Remodeling a nanobody interface with a PqqD family protein

The target was an HPr-rel-A system PqqD family protein from Ignavibacteriota, or possibly one domain of it. The site lay where its helices meet its strands, and presented both hydrophobic and polar groups.

Target sequence: MLNISIPKNLAVSDSGFLFLTSTGETFTLNEIGHFIFKQFQQNGTLEDVKKKVVQEYDVDPASLEKDLDDFIGQLKAYNLVETK

Starting nanobody sequence: EVQLVESGGGLVQPGGSLRLSCAASGFLFFFYAMYWVRQAPGKGLEWVATISSSGRKKYYVDSVKGRFTISRDNAKKSLYLQMNSLRAEDTAVYYCARELGMIIVNPEDLDYILYRGQGTLVTVSS

Predicted starting complex, target first:
């Protein structure tokens, strides 16, 4: 099971503003990215997050896979999530 | 794969109007902010307008404010640019573009445009 966790050094606002305390870098998530990120903040598994996105936006689960994988890849690249 | 196909360009007189359309496929359209950018002959890319994924927030370069309107129809996976009061300096190839990902960057910053279509030519001439 893929675990995605939020680094301790990341400050997250209710508006989707992110701040890495270790580097001083700032980021803003778009509307959908903010929704998805909140699910990970609640210790949701990848499967839980997929189900919630499908439920919230009424999207085909197969269509979601690529966009979600791309988003997670971006988050990892910017050190905004950790995977184990 | 991400595909963006622009249409609606053409020749128009100064003061005239055109409506550009962009058909999107290969990604969940409503997940992303979308852009119109343009390239005048012999010039670099210029940002024209941005619309948020929900369509609630719209941003324009100063030179087109009050004349151009960006809009989207998420059900049809389509992006539009209504161009009114056209001027000769609006002559350019116009491109539909998608933001890099779900991480929002400065809406005026062209460094964050990853995907764009083939473009549609708008010529404003008497």
């Amino acid at each position: 099971m893929l675990n995605i966790s939020i680094p301790k050094n990341l400050a997250v606002s209710d508006s989707g503003f992110l701040f890495l305390t270790s580097t001083g870098e700032t980021f803003t998530l778009n509307e959908i990215g903010h929704f998805i990120f909140k699910q990970f903040q609640q210790n949701g598994t990848l499967e839980d997050v997929k189900k919630k996105v499908v439920q919230e936006y009424d999207v085909d689960p197969a269509s979601l896979e690529k966009d979600l994988d791309d988003f997670i890849g971006q988050l990892k690249a910017y050190n905004l999530v950790e995977t184990k | 794969e991400v595909q963006l196909v622009e249409s609606g360009g053409g020749l128009v007189q100064p003061g005239g109007s055109l409506r550009l359309s962009c058909a999107a496929s290969g990604f969940l359209f409503f997940f992303y902010a979308m852009y119109w950018v343009r390239q005048a002959p012999g010039k670099g890319l210029e940002w024209v307008a941005t619309i948020s994924s929900s369509g609630r927030k719209k941003y324009y370069v100063d030179s087109v404010k009050g004349r151009f309107t960006i809009s989207r129809d998420n059900a049809k996976k389509s992006l539009y640019l209504q161009m009114n009061s056209l001027r000769a300096e609006d002559t350019a190839v116009y491109y539909c573009a998608r933001e890099l990902g779900m991480i929002i960057v400065n809406p005026e910053d062209l460094d964050y445009i990853l995907y764009r279509g083939q473009g549609t030519l708008v010529t404003v001439s008497s």

Residues are numbered sequentially along each chain, not by an antibody scheme. All structures and binding effects described here were computed rather than measured. Each mutant was made from, and compared with, the best design so far, called the reference.

The first mutant carried I104M in CDR3. Binder Ile104 shared a backbone hydrogen bond with target Thr28 and lay against Thr28, Leu29 and Asn30. Predicted binding resembled that of the reference, which was retained. Methionine kept the bond but lost the packing, while binder Val105 gained contact with target Phe27, suggesting that the backbone mattered more here than the side chain.

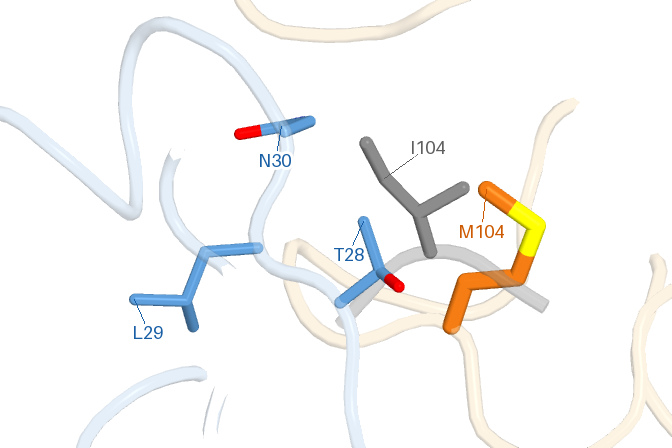
I104M beside target Thr28, Leu29 and Asn30, with the old side chain gray, the new one orange and target residues blue. Here and below, any dashes link polar atoms that lie close in one sampled model; only those that persist from model to model count as bonds in the text.

Y32R, S53I and E99R replaced residues hydrogen-bonded to target Asp67, Glu31 and Asn30, respectively. Per the model, the combination probably lowered affinity greatly. No reliable bound structure emerged, so the loss could not be traced to any one substitution.

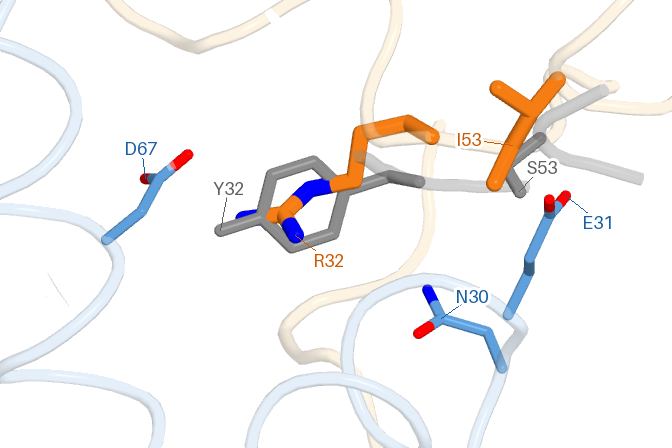
S53I and Y32R with target Asn30, Glu31 and Asp67.

L28I altered a CDR1 leucine that touched target Val59, Ser63, Leu64 and Asp67 and bonded to Asp67 through its backbone. It made predicted binding stronger and entered the reference. Isoleucine kept the same neighbors without the hydrogen bond, so the contacts did not explain the gain.

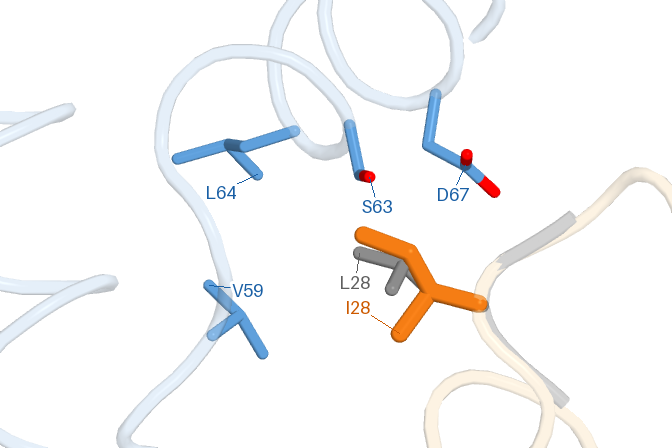
L28I among target Val59, Ser63, Leu64 and Asp67.

V105P replaced a CDR3 valine resting on target Phe27 and Tyr78. Its computed effect was favorable, and it was kept. Proline met both rings, and binder Asn106 gained a backbone hydrogen bond with target Thr26 as nearby packing shifted. Proline restricts backbone rotation and may have held the loop in a shape suited to pairing with the target strand.

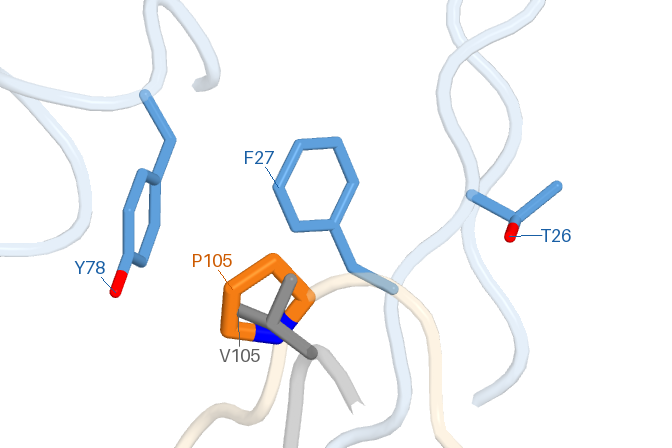
V105P with target Thr26, Phe27 and Tyr78.

E99H and I104F changed the glutamate bonded to target Asn30 and the isoleucine paired with target Thr28. When both were introduced, predicted binding declined sharply. Binder Phe104 kept the backbone bond and leaned on that threonine, whereas His99 had no lasting contact, making the lost Asn30 bond a plausible cause.

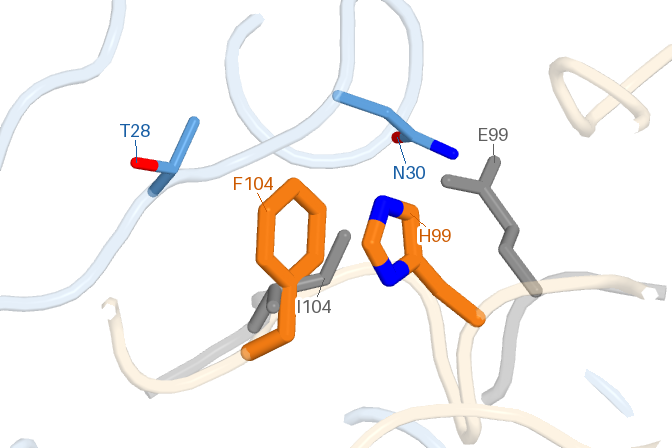
I104F and E99H with target Thr28 and Asn30.

E99D shortened the same glutamate, and P105L replaced the proline lying on target Phe27 and Tyr78. Modelled binding trailed far behind that of the reference. Aspartate kept the charge but apparently could not reach target Asn30. Leucine lost target Tyr78, and the backbone bond to target Thr26 disappeared. Either substitution could have been responsible.

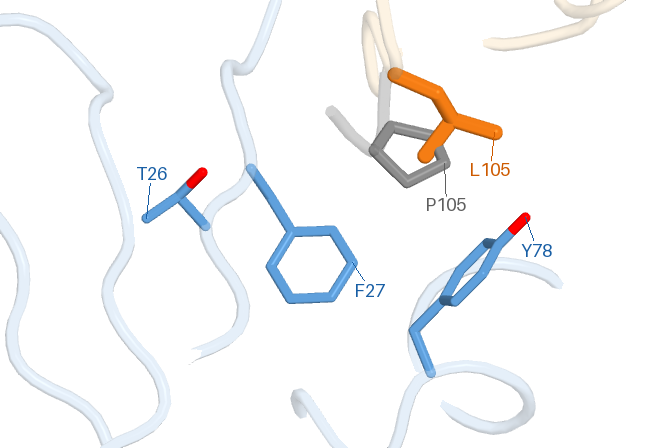
P105L with target Thr26, Phe27 and Tyr78.

Y32T was combined with I103L. The tyrosine bonded to target Asp67, while the isoleucine sat among target Phe27, Leu29, Phe71, Leu75, Tyr78 and Leu80. The model indicated that affinity probably fell steeply, and it gave no dependable complex. A lost hydrogen bond or a poor fit of leucine's branching remained only possibilities.

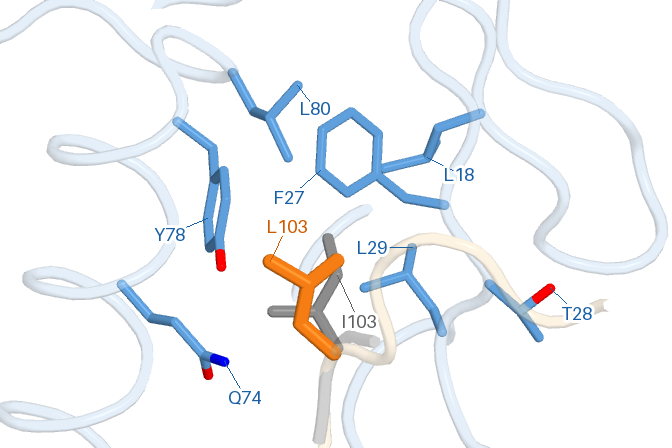
I103L with target residues including Phe27, Leu29, Tyr78 and Leu80.

I104T and L114I both lay in CDR3, where Ile104 held target Thr28 through its backbone and Leu114 had no stable target contact. The pair strengthened predicted binding and was carried forward. Both positions behaved as before, although binder Tyr32 now also packed against target Asp67. Threonine favors extended backbones and may have suited the strand pairing, but neither substitution was tested alone.

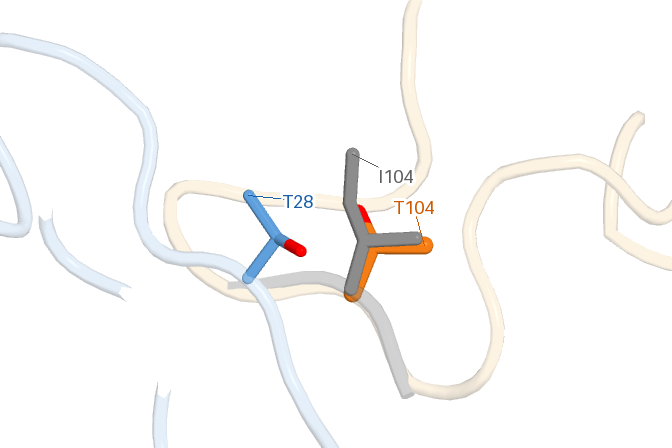
I104T beside target Thr28.

F27I replaced the binder's own Phe27, a CDR1 residue that only grazed target Asp67. The computed effect was strongly unfavorable. Isoleucine made no persistent contact, and so small a change at the interface did not account for the result.

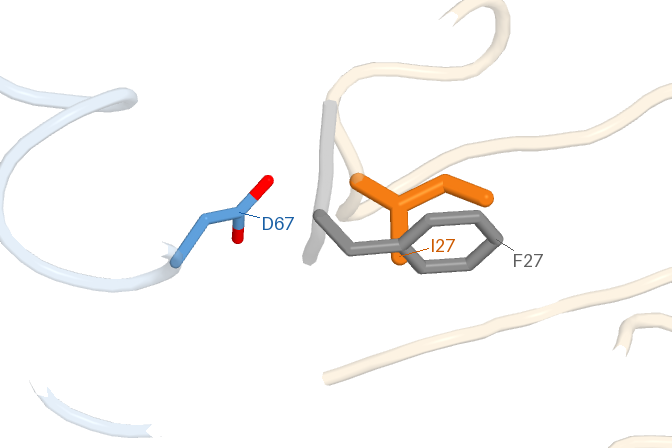
Binder F27I near target Asp67.

F27R exchanged the same lightly touching ring for a positive charge. With it, predicted binding declined severely. Arginine lay against target Lys66 and formed salt bridges with Asp67 and Asp70, but binder Ile28 and Phe31 lost target Val59, and Phe31 also lost target Tyr57. Since both replacements fared badly, the ring may have supported the shape of CDR1.

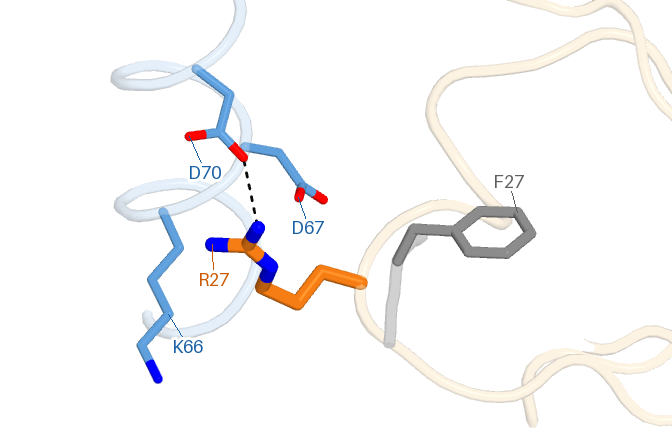
Binder F27R with target Lys66, Asp67 and Asp70.

E99H was next made alone, removing the glutamate that bonded to and packed against target Asn30. Predicted binding fell far short of that of the reference. Histidine again found no steady partner. Every mutant at this position had suffered heavily, suggesting a need for glutamate's combination of reach and hydrogen-bond acceptors.

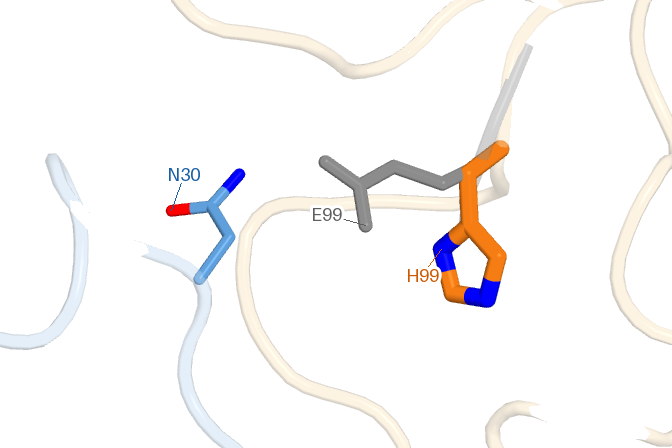
E99H near target Asn30.

Y32L, S54N and P107E came together. The tyrosine bonded to and rested on target Asp67, the CDR2 serine brushed target Glu31, and the CDR3 proline had no regular contact. Per the model, affinity probably dropped greatly. Leucine only skimmed target Asn30, asparagine met target Tyr57, and CDR1 lost packing against target Tyr57, Val59 and Ser63. The binder may have shifted without its tyrosine anchor.

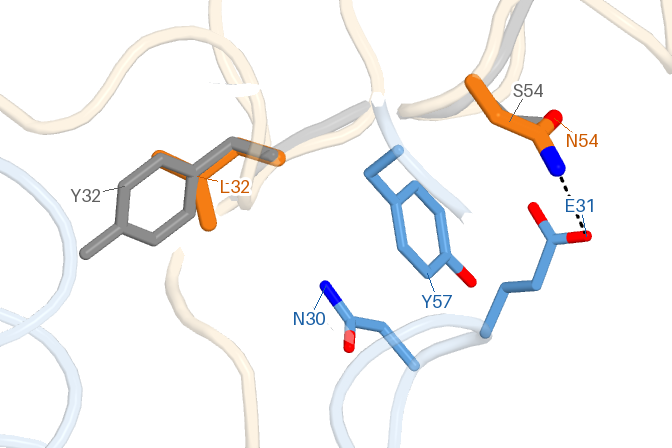
S54N and Y32L with target Asn30, Glu31 and Tyr57, the old binder superimposed on the new pose.

K57S and M102F changed a CDR2 lysine with no stable contact and a CDR3 methionine nestled among target Asn30, Ile32, Gly33, Asp67 and Phe71. They made predicted binding little different and were not adopted. Phenylalanine kept those neighbors and the backbone bond to Asn30, and added target Ile36. Packing lost by binder Ile28 and Tyr32 may have offset this.

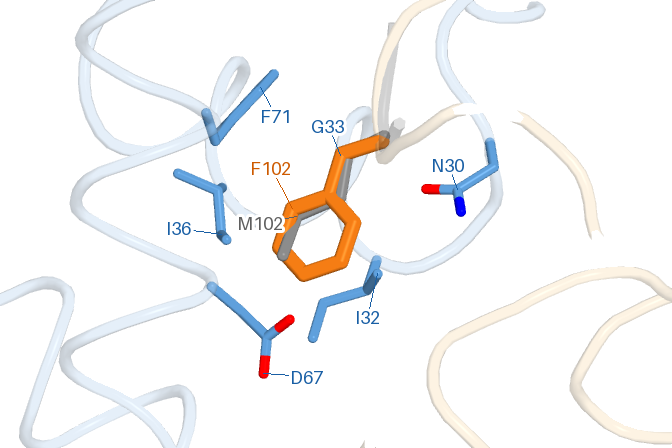
M102F among target Asn30, Ile32, Gly33, Ile36, Asp67 and Phe71.

M102F was then combined with P107D and D111E, at CDR3 positions lacking steady target contact. The computed effect was favorable, and this mutant became the reference. Phenylalanine packed as in the preceding mutant, and neither acidic residue engaged the target. New hydrogen bonds joined binder Ser52 to target Glu31 and binder Asn106 to the backbone of target Thr28. The loop may have settled differently, but no single substitution could be credited.

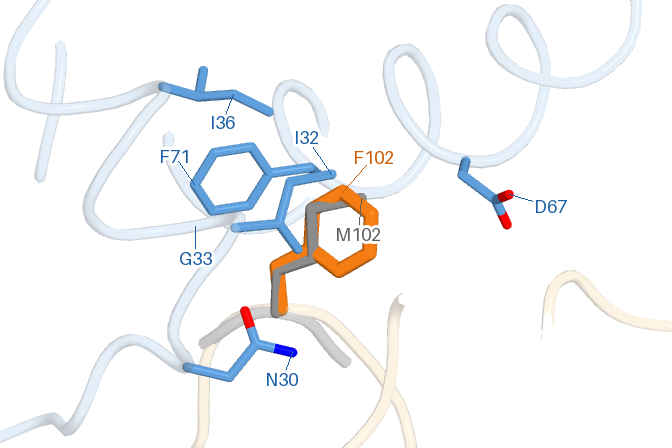
M102F with target residues including Ile32, Ile36 and Phe71.

F30L, F31W and G101E followed. Both phenylalanines covered target Tyr57 and Val59, and binder Phe31 also reached target Ile32, Leu64 and Asp67. The glycine lightly touched target Asn30 and Gln74. With these substitutions, predicted binding declined steeply, and the binder could not be placed with confidence. Crowding by tryptophan or glutamate was conceivable but unconfirmed.

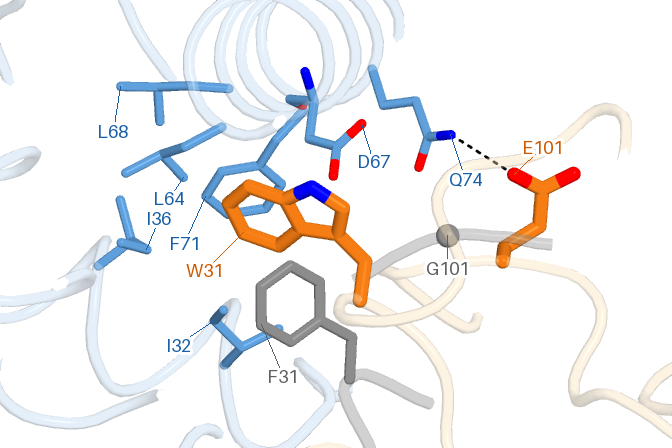
F31W and G101E with target residues including Ile32, Leu64, Asp67 and Gln74.

G101R enlarged that glycine, while I103V trimmed the isoleucine contacting target Phe27, Leu29, Phe71, Gln74 and Tyr78. Modelled binding trailed that of the reference. Arginine hydrogen-bonded to target Gln74, and valine exchanged that neighbor for Leu75. Valine may have filled the hydrophobic patch less well, or the loop may have needed glycine's flexibility.

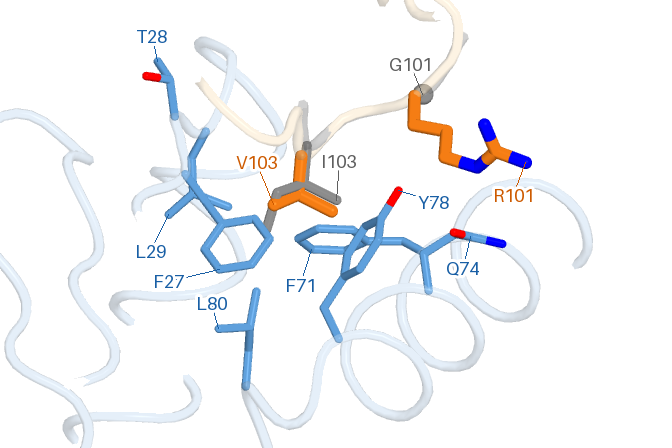
I103V and G101R with target residues including Phe27, Phe71, Gln74 and Tyr78.

Y32P and S54N replaced residues hydrogen-bonded to target Asp67 and Glu31, respectively. According to the model, they probably reduced affinity by a wide margin. Neither new residue kept those bonds, and binder Ser52 also released Glu31, so the loss of polar anchors was a likely cause.

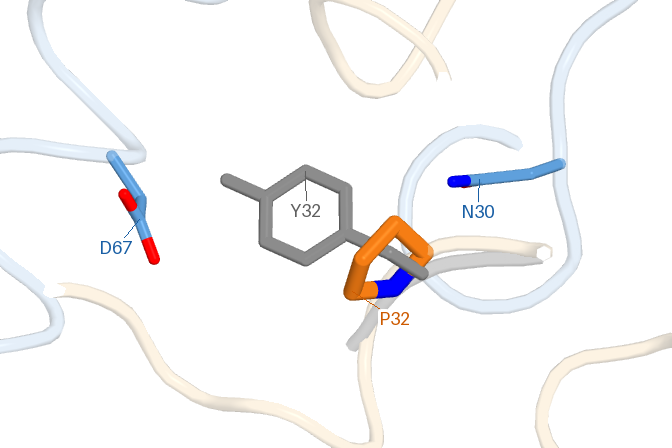
Y32P near target Asn30 and Asp67.

F31T, S52N and F102H replaced two rings packed against the target helices and a serine bonded to target Glu31. They made predicted binding weaker. Threonine packed only against target Ile32, and binder positions 52 and 54 lost their bonds to Glu31. Histidine added hydrogen bonds to target Asn30 and Asp67 but lost Ile36. The new polar contacts apparently did not repay these losses.

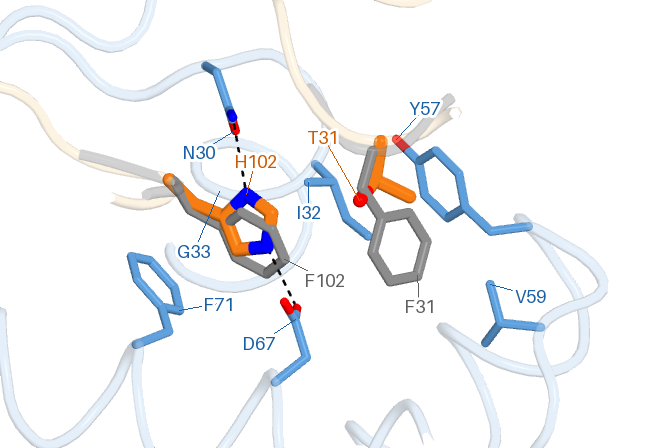
F102H and F31T with target residues including Asn30, Ile32, Tyr57 and Asp67.

The best design carried L28I, M102F, I104T, V105P, P107D, D111E and L114I. It had a confidently modelled interface and was predicted to bind far better than the starting nanobody.

Final sequence: EVQLVESGGGLVQPGGSLRLSCAASGFIFFFYAMYWVRQAPGKGLEWVATISSSGRKKYYVDSVKGRFTISRDNAKKSLYLQMNSLRAEDTAVYYCARELGFITPNDEDLEYIIYRGQGTLVTVSS

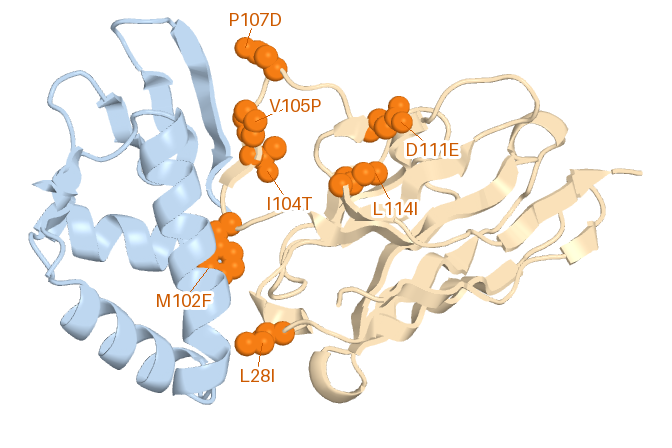
The final complex, with the target pale blue, the binder pale orange and side chains that differ from the start as orange spheres.

The predictions favored a CDR3 whose backbone at positions 102, 104 and 106 paired with target Asn30, Thr28 and Thr26. Along this binder segment they favored methionine or phenylalanine at 102, isoleucine at 103 against the hydrophobic patch, and proline at 105 on the target's aromatic rings. Position 104 was more tolerant, accepting isoleucine, methionine or threonine. In CDR1, Ile28, Phe30 and Phe31 covered the helical surface. The polar anchors were binder Tyr32 on target Asp67, binder serines 52 to 54 on target Glu31, and binder Glu99 on target Asn30.

The clearest predicted penalties, isolated by single substitutions, came from replacing binder Glu99 or Phe27, even though the latter scarcely met the target. Combined mutants also argued, less directly, against altering binder Phe31, Tyr32, Gly101 or Ile103, and against trading hydrophobic packing for additional polar bonds.